User: The target is 5-hydroxyisourate hydrolase from Candidatus Kentron sp. LFY. What is its site like for this nanobody?

Target: MMNISVHILDMADGRGATEVPIRLEREISPGQSIVVFVGITLPDGRRMDLLPKKAPMGIYRMIIDSGAYFARRDIVARFPRILITFRADQDVNYHLPVYIGPHAFQTYRGS

Starting nanobody: QVQLVESGGGSVQAGGSLRLSCAASGNTYRILIMGWFRQGPGKEREGVASIVRYFGDTYYTDSVKGRFTISQDNAKNTIYLQMNSLKPEDTAMYFCAGAEYDYLSPLDPANYKYWGRGTQVTVSS

Co-folded model of the target and the binder:
């Protein structure tokens, strides 16, 4: 069953970025999206099973509120919000690893 | 420890307005969605309006669309419900609630973990 997971890591110490606000959207037509999931990362920086059962294939967008995470640490992040658009077009789990820092971020397809 | 405290309830004649406030305190960064629920005499608790705190999306039950507006002041950890054109059927105990996530059911009370004690709204005809 197709699903999406995320793991957010803090660049400074390599540990999970806990309680980071995240939002997942699905594009339904050009310029139009719907909200699929809102939540926070768990203490280890992970969130699994972001899609409900029978979620459609398509183009998804992950929005990560890195700014809220760093503000709790008294840091002003250069990238207060990170937006990652990706294609989910196969019946697999799409794992999204994201490293965040106040002045940089990095992502790739994990699995 | 999260506490939600409602204020602004009261009595008003039909057609009038009230503004409810809900101040959140404690470890509130875990609360990603806040909302207003109501329970009238002999009825089940129902969702009225909700807002996604950091992202700003709003949701309304059909019977209040165009009359009620949910808003937030994240600096004060407070949400508001502006209730205009009030009707006698809006009479209910109004509860503030908070949730840590949602799968597109932002007005379902089962998804909310934190609850206030409620504030009474009475609309006389």
């Amino acid at each position: 069953m197709m699903n999406i997971s995320v793991h957010i890591l803090d660049m400074a110490d390599g540990r999970g970025a806990t309680e980071v606000p995240i939002r997942l959207e699905r594009e339904i037509s050009p310029g139009q999206s719907i909200v699929v999931f809102v939540g926070i990362t768990l203490p280890d920086g992970r969130r699994m099973d972001l899609l409900p059962k029978k979620a459609p294939m398509g183009i998804y967008r992950m929005i990560i509120d890195s700014g809220a995470y760093f503000a709790r640490r008294d840091i002003v992040a250069r990238f207060p919000r990170i937006l990652i658009t990706f294609r989910a077009d196969q019946d697999v789990n799409y794992h999204l690893p994201v490293y965040i820092g106040p002045h940089a971020f990095q992502t790739y397809r994990g699995s | 420890q999260v506490q939600l405290v409602e204020s602004g309830g009261g009595s008003v004649q039909a057609g009038g307005s009230l503004r409810l406030s809900c101040a959140a305190s404690g470890n509130t960064y875990r609360i990603l969605i806040m909302g207003w629920f109501r329970q009238g005499p002999g009825k089940e608790r129902e969702g009225v309006a909700s807002i996604v705190r950091y992202f700003g999306d709003t949701y309304y039950t059909d019977s209040v669309k165009g009359r009620f507006t949910i808003s937030q002041d994240n600096a004060k950890n407070t949400i508001y419900l502006q209730m205009n054109s009030l009707k006698p059927e809006d009479t209910a105990m109004y509860f503030c609630a908070g949730a840590e996530y949602d799968y597109l059911s932002p007005l379902d009370p089962a998804n909310y973990k934190y609850w206030g004690r409620g504030t009474q709204v009475t609309v006389s005809s």

Advisor: The site is mostly strands, bordered by loops and helical residues, and mixes hydrophobic and charged side chains. All structures and outcomes here are computed predictions rather than measurements. Numbering is sequential along each chain and follows no antibody scheme. Each variant is built on and compared with the reference, the best design so far.

User: Summarise what F55L does to binding.

Advisor: Predicted binding is reduced. Neither Phe55 nor Leu55, in the binder's CDR2, yields a reliable pose, so contacts cannot explain why. The starting design remains the reference.

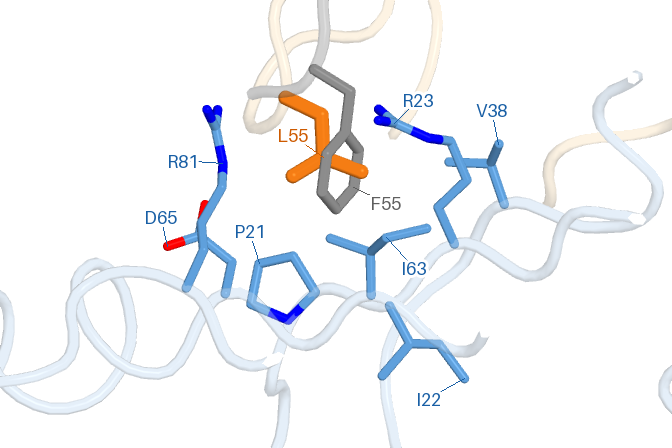
F55L, with the old side chain gray, the new one orange, and target residues including Pro21, Ile22 and Arg23 blue. Each close-up shows one of several predicted models, with close polar atoms joined by dashes; the description keeps to bonds found in a majority of the models.

User: Does Y29R favour binding or disfavour it?

Advisor: The prediction favours it. The nanobody now takes a credible pose, with Arg29 in CDR1 forming a salt bridge to the target's Glu19. It also lies against the target's Arg72, but the attraction presumably outweighs that repulsion. This variant becomes the reference.

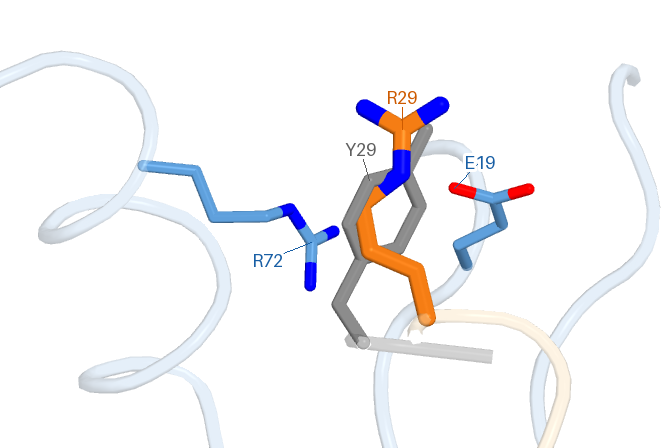
Y29R beside target residues Glu19 and Arg72.

User: D102V: good idea or bad idea for binding?

Advisor: Bad idea; predicted binding drops. Both Asp102 and Val102 in CDR3 make a backbone-to-backbone hydrogen bond with the target's Val38, so the contacts leave the loss unexplained. Asp102 stays.

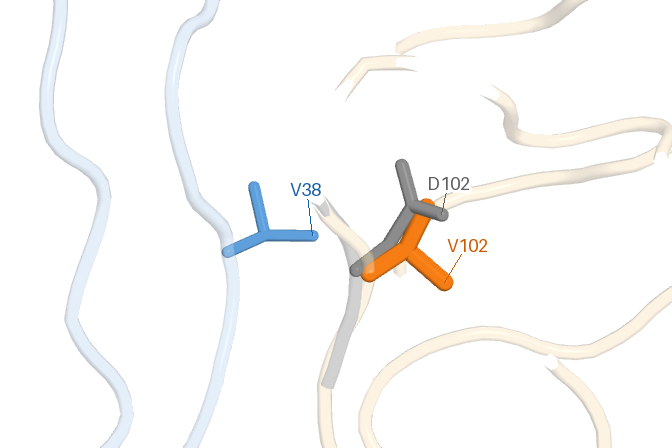
D102V beside target residue Val38.

User: Sum up the effect of L32I.

Advisor: Predicted binding is greatly enhanced. Leu32 in CDR1 rests on the target's Val38, Gly39 and Ile40, and Ile32 keeps these while also reaching Pro21. Branching closer to the backbone probably fits this hydrophobic patch better. The swap joins the reference.

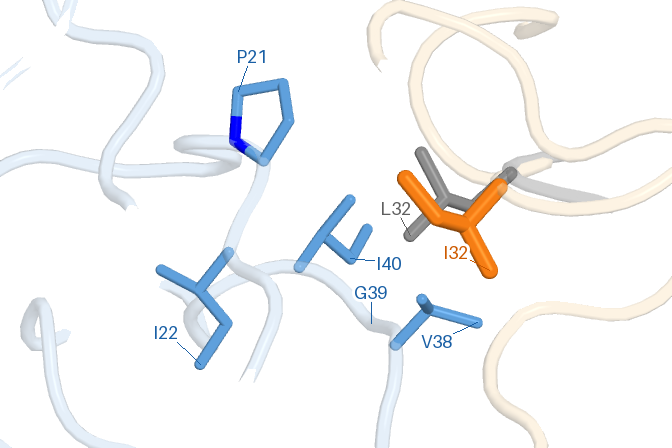
L32I among target residues Pro21, Val38, Gly39 and Ile40.

User: Is Y54L favourable or unfavourable?

Advisor: Strongly unfavourable, as modelled. Tyr54 in CDR2 spans the target's Pro21 and Ala68, whereas Leu54 reaches only Pro21. The binder's Tyr101 also loses contact with the target's Arg47. Leucine may be too short to replace the ring, and Tyr54 stays.

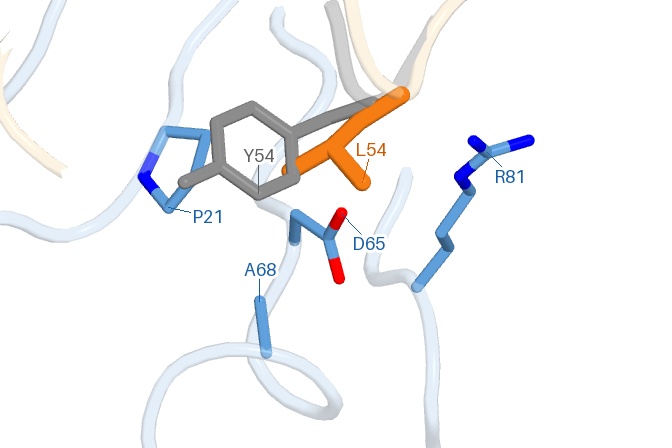
Y54L with target residues Pro21, Asp65, Ala68 and Arg81.

User: N27V: good idea or bad?

Advisor: Neither, really. Predicted binding holds about steady. Asn27 in CDR1 only grazes the target's Glu19, and Val27 makes no lasting contact, so little seems to be at stake. The reference is unchanged.

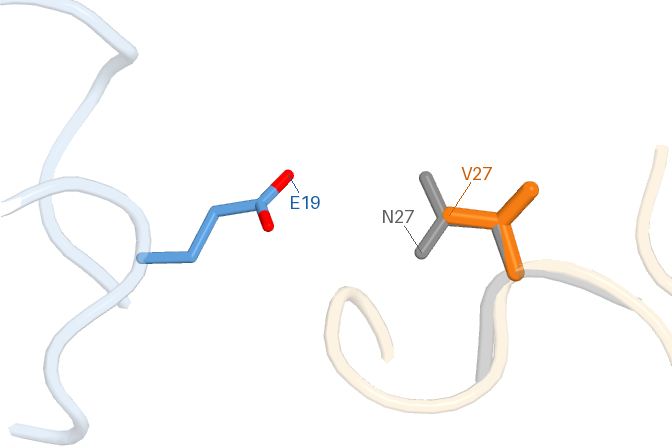
N27V near target residue Glu19.

User: What is the binding consequence of Y54I?

Advisor: Much weaker predicted binding. Ile54 keeps the target's Pro21 and gains contact with Asp65 and a backbone hydrogen bond to Arg81, but gives up Ala68. The binder's Tyr101 again parts from the target's Arg47. Both aliphatic swaps share these losses, suggesting that tyrosine's ring helps seat the nanobody. Tyr54 is retained.

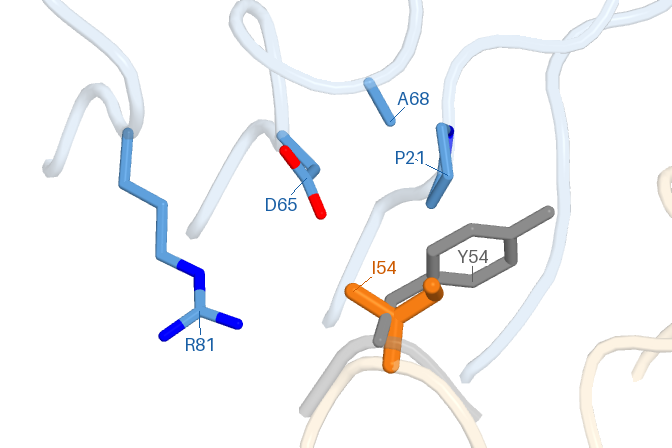
Y54I with target residues Pro21, Asp65, Ala68 and Arg81.

User: Does I32Q favour binding or disfavour it?

Advisor: It is predicted to disfavour it heavily. Gln32 still meets the target's Gly39 and Ile40 but loses Pro21 and Val38, although the binder's Ile33 now touches Val38. A polar amide probably suits this greasy patch poorly. The reference keeps Ile32.

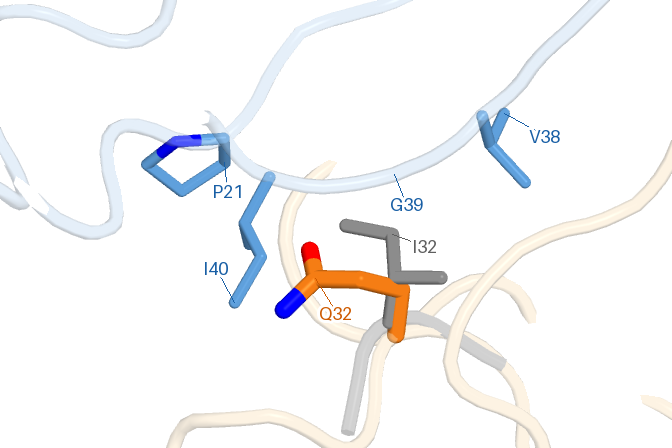
I32Q among target residues Pro21, Val38, Gly39 and Ile40.

User: And F55R, good idea or bad?

Advisor: Bad idea; computed binding drops sharply. In the reference, Phe55 lies across the target's Pro21, Ile22, Arg23, Ile63 and Asp65, while with Arg55 no dependable pose emerges. Losing the ring probably matters, since leucine also fares worse, and a positive charge near the target's Arg23 may add to the cost. Phe55 stays.

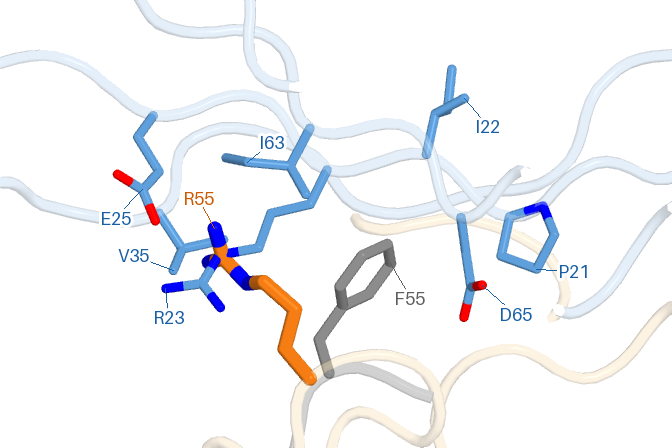
F55R laid onto the reference's pose, with target residues including Pro21, Arg23, Ile63 and Asp65.

User: Summarise the effect of V52Y.

Advisor: Predicted binding is greatly reduced. Tyr52 in CDR2 touches the target's Val38, just as Val52 does. The binder's Phe55 gains contact with Val38 too, but its Tyr101 and Tyr103 lose the target's Arg47 and Leu50, respectively. The bulky ring may nudge CDR3 out of place. The swap is dropped.

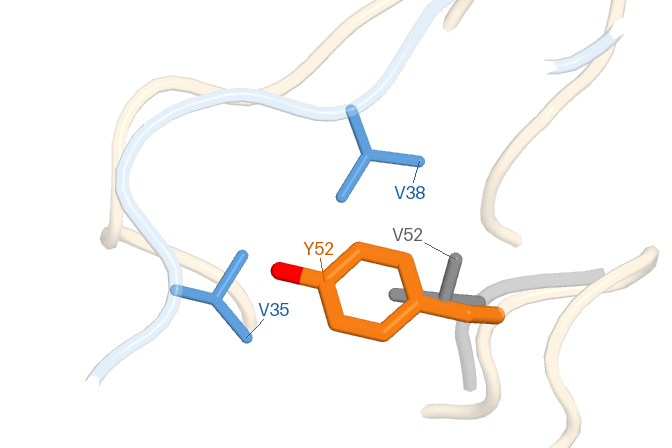
V52Y beside target residues Val35 and Val38.

User: Does Y59L help binding or hinder it?

Advisor: It is expected to hinder it. Tyr59 in CDR2 just brushes the target's Val35, while Leu59 has no stable contact, and the binder's Tyr103 picks up the target's Asp49. These small changes do not clearly explain the decline. Tyr59 stays.

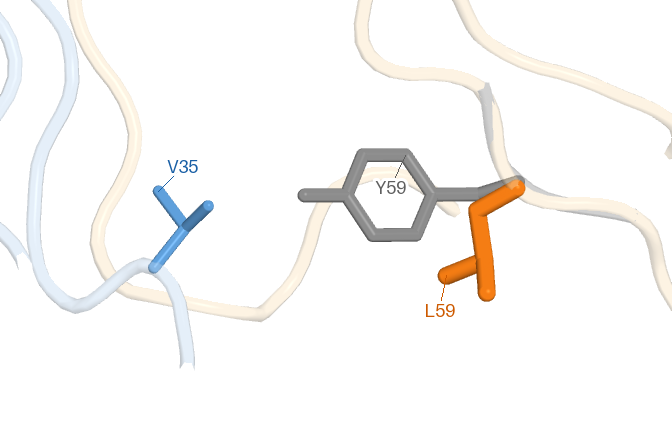
Y59L near target residue Val35.

User: V52F: good move or bad?

Advisor: Bad move; predicted affinity falls steeply. Phe52 keeps valine's contact with the target's Val38, so the contacts offer no cause. Taken with V52Y, it suggests that an aromatic ring is too large here, with or without a hydroxyl. The reference stands.

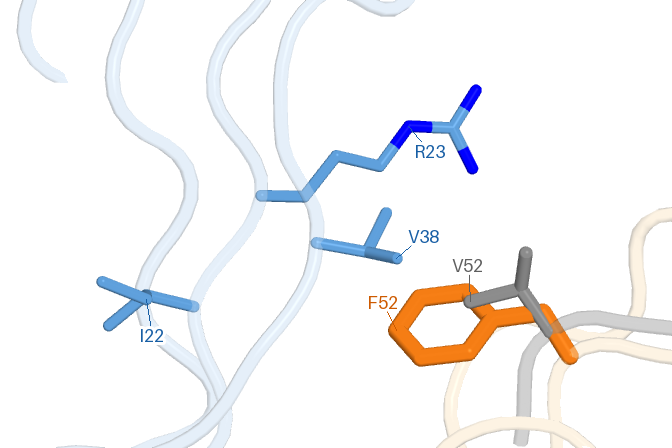
V52F with target residues Ile22, Arg23 and Val38.

User: What does D102P do to binding?

Advisor: Modelled binding is much reduced. Asp102's backbone hydrogen bond to the target's Val38 disappears, Pro102 finds no steady partner, and the pose changes. Proline has no amide hydrogen and restricts the backbone, either of which could break that pairing. Asp102 is kept.

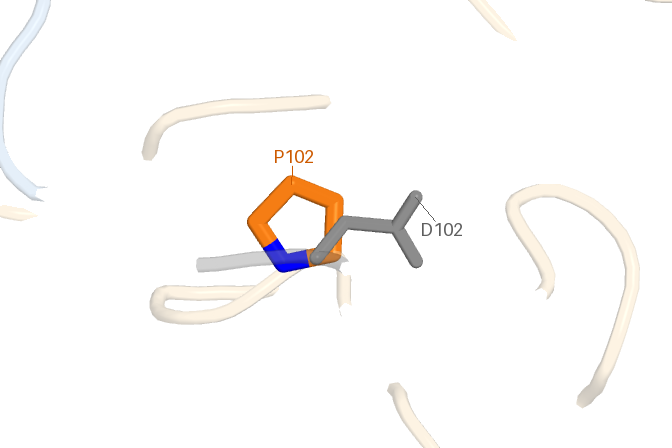
D102P, with the old binder laid onto the new pose.

User: Does V52L favour binding or disfavour it?

Advisor: Favours it, by the prediction. Like valine, Leu52 sits against the target's Val38, but contacts shift elsewhere. The binder's Leu104 gains the target's Phe37 and Val38, and the binder's Phe55 trades Ile63 and Asp65 for Val38. Leucine may fill the space better without the rigid bulk of a ring. This is the new reference.

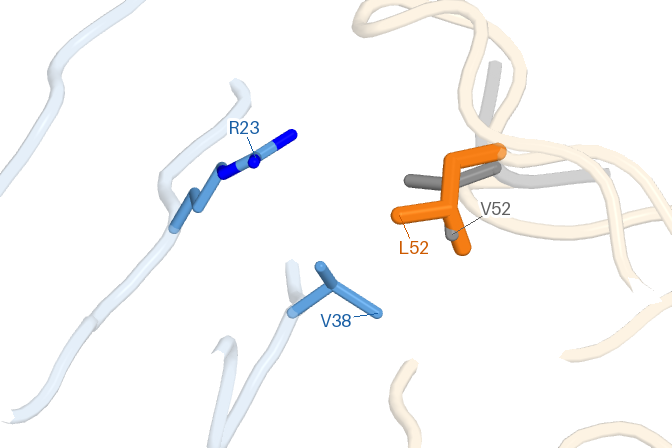
V52L beside target residues Arg23 and Val38.

User: L104Q: good idea or bad?

Advisor: Neither; expected binding is about the same. Leu104 in CDR3 runs along the target's Val35, Val36, Phe37 and Val38, while Gln104 touches only Val36. The contacts do not explain why that loss is tolerated. The reference keeps Leu104.

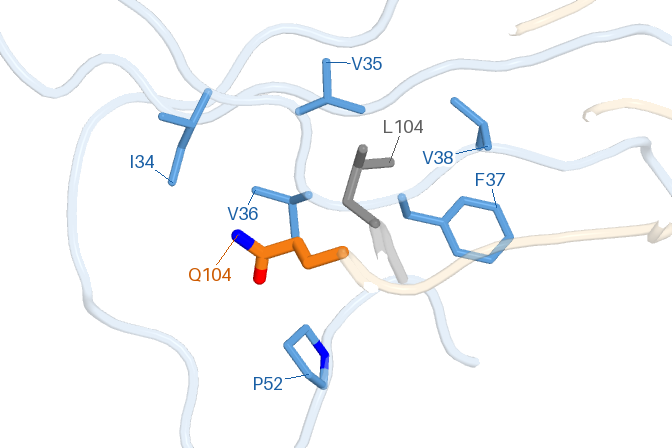
L104Q with target residues including Val35, Val36, Phe37 and Val38.

User: Summarise the binding consequence of R53T.

Advisor: Predicted binding is enhanced. Neither Arg53 nor Thr53 in CDR2 touches the target consistently, so any explanation is indirect. Threonine might help the loop position the binder's Leu52, Tyr54 and Phe55. The swap is carried forward.

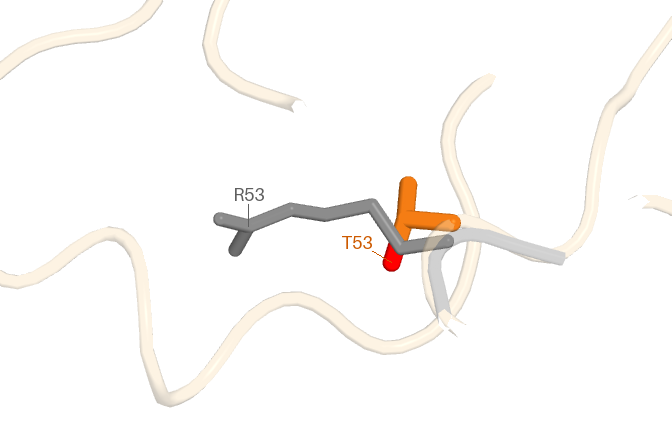
R53T, with no target residue close enough to be drawn.

User: Which design is best overall?

Advisor: The one combining Y29R, L32I, V52L and R53T. It is predicted to bind far better than the start, with a confidently modelled interface.

Final nanobody: QVQLVESGGGSVQAGGSLRLSCAASGNTRRIIIMGWFRQGPGKEREGVASILTYFGDTYYTDSVKGRFTISQDNAKNTIYLQMNSLKPEDTAMYFCAGAEYDYLSPLDPANYKYWGRGTQVTVSS

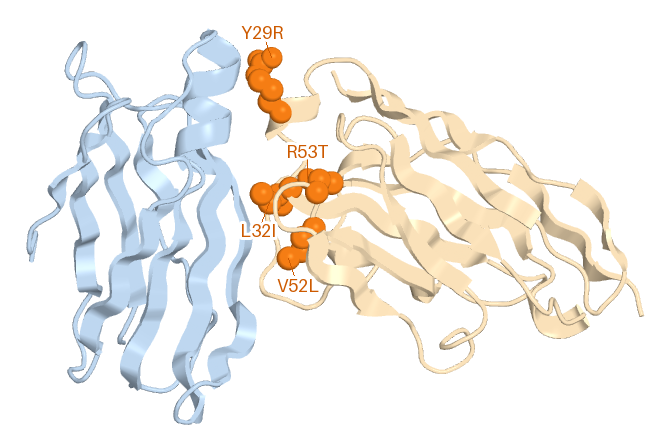
The final complex, with the target pale blue, the binder pale orange and the side chains that differ from the start as orange spheres.

User: So what does this target want from a binder?

Advisor: The predictions favour well-fitted hydrophobic cover over the target's Pro21 and Val38. On the binder, that means aliphatic Ile32 and Leu52 alongside aromatic Tyr54 and Phe55, plus a backbone at position 102 that can hydrogen bond to Val38. They also favour Arg29 opposite the target's Glu19, and threonine over arginine at binder position 53.

In the final model, the binder's Arg30 and Asp57 form salt bridges with the target's Glu19 and Arg23, respectively. Its Tyr101 and Tyr103 both lean on the target's Phe37, the former also reaching Arg47 and the latter the loop from Asp49 to Pro52. No swap tests these binder residues, so their importance is uncertain.

Binder positions 27 and 104 tolerate the swaps tried. The predictions argue against aromatic rings at 52, glutamine at 32, leucine or isoleucine at 54, leucine or arginine at 55, leucine at 59, and valine or especially proline at 102.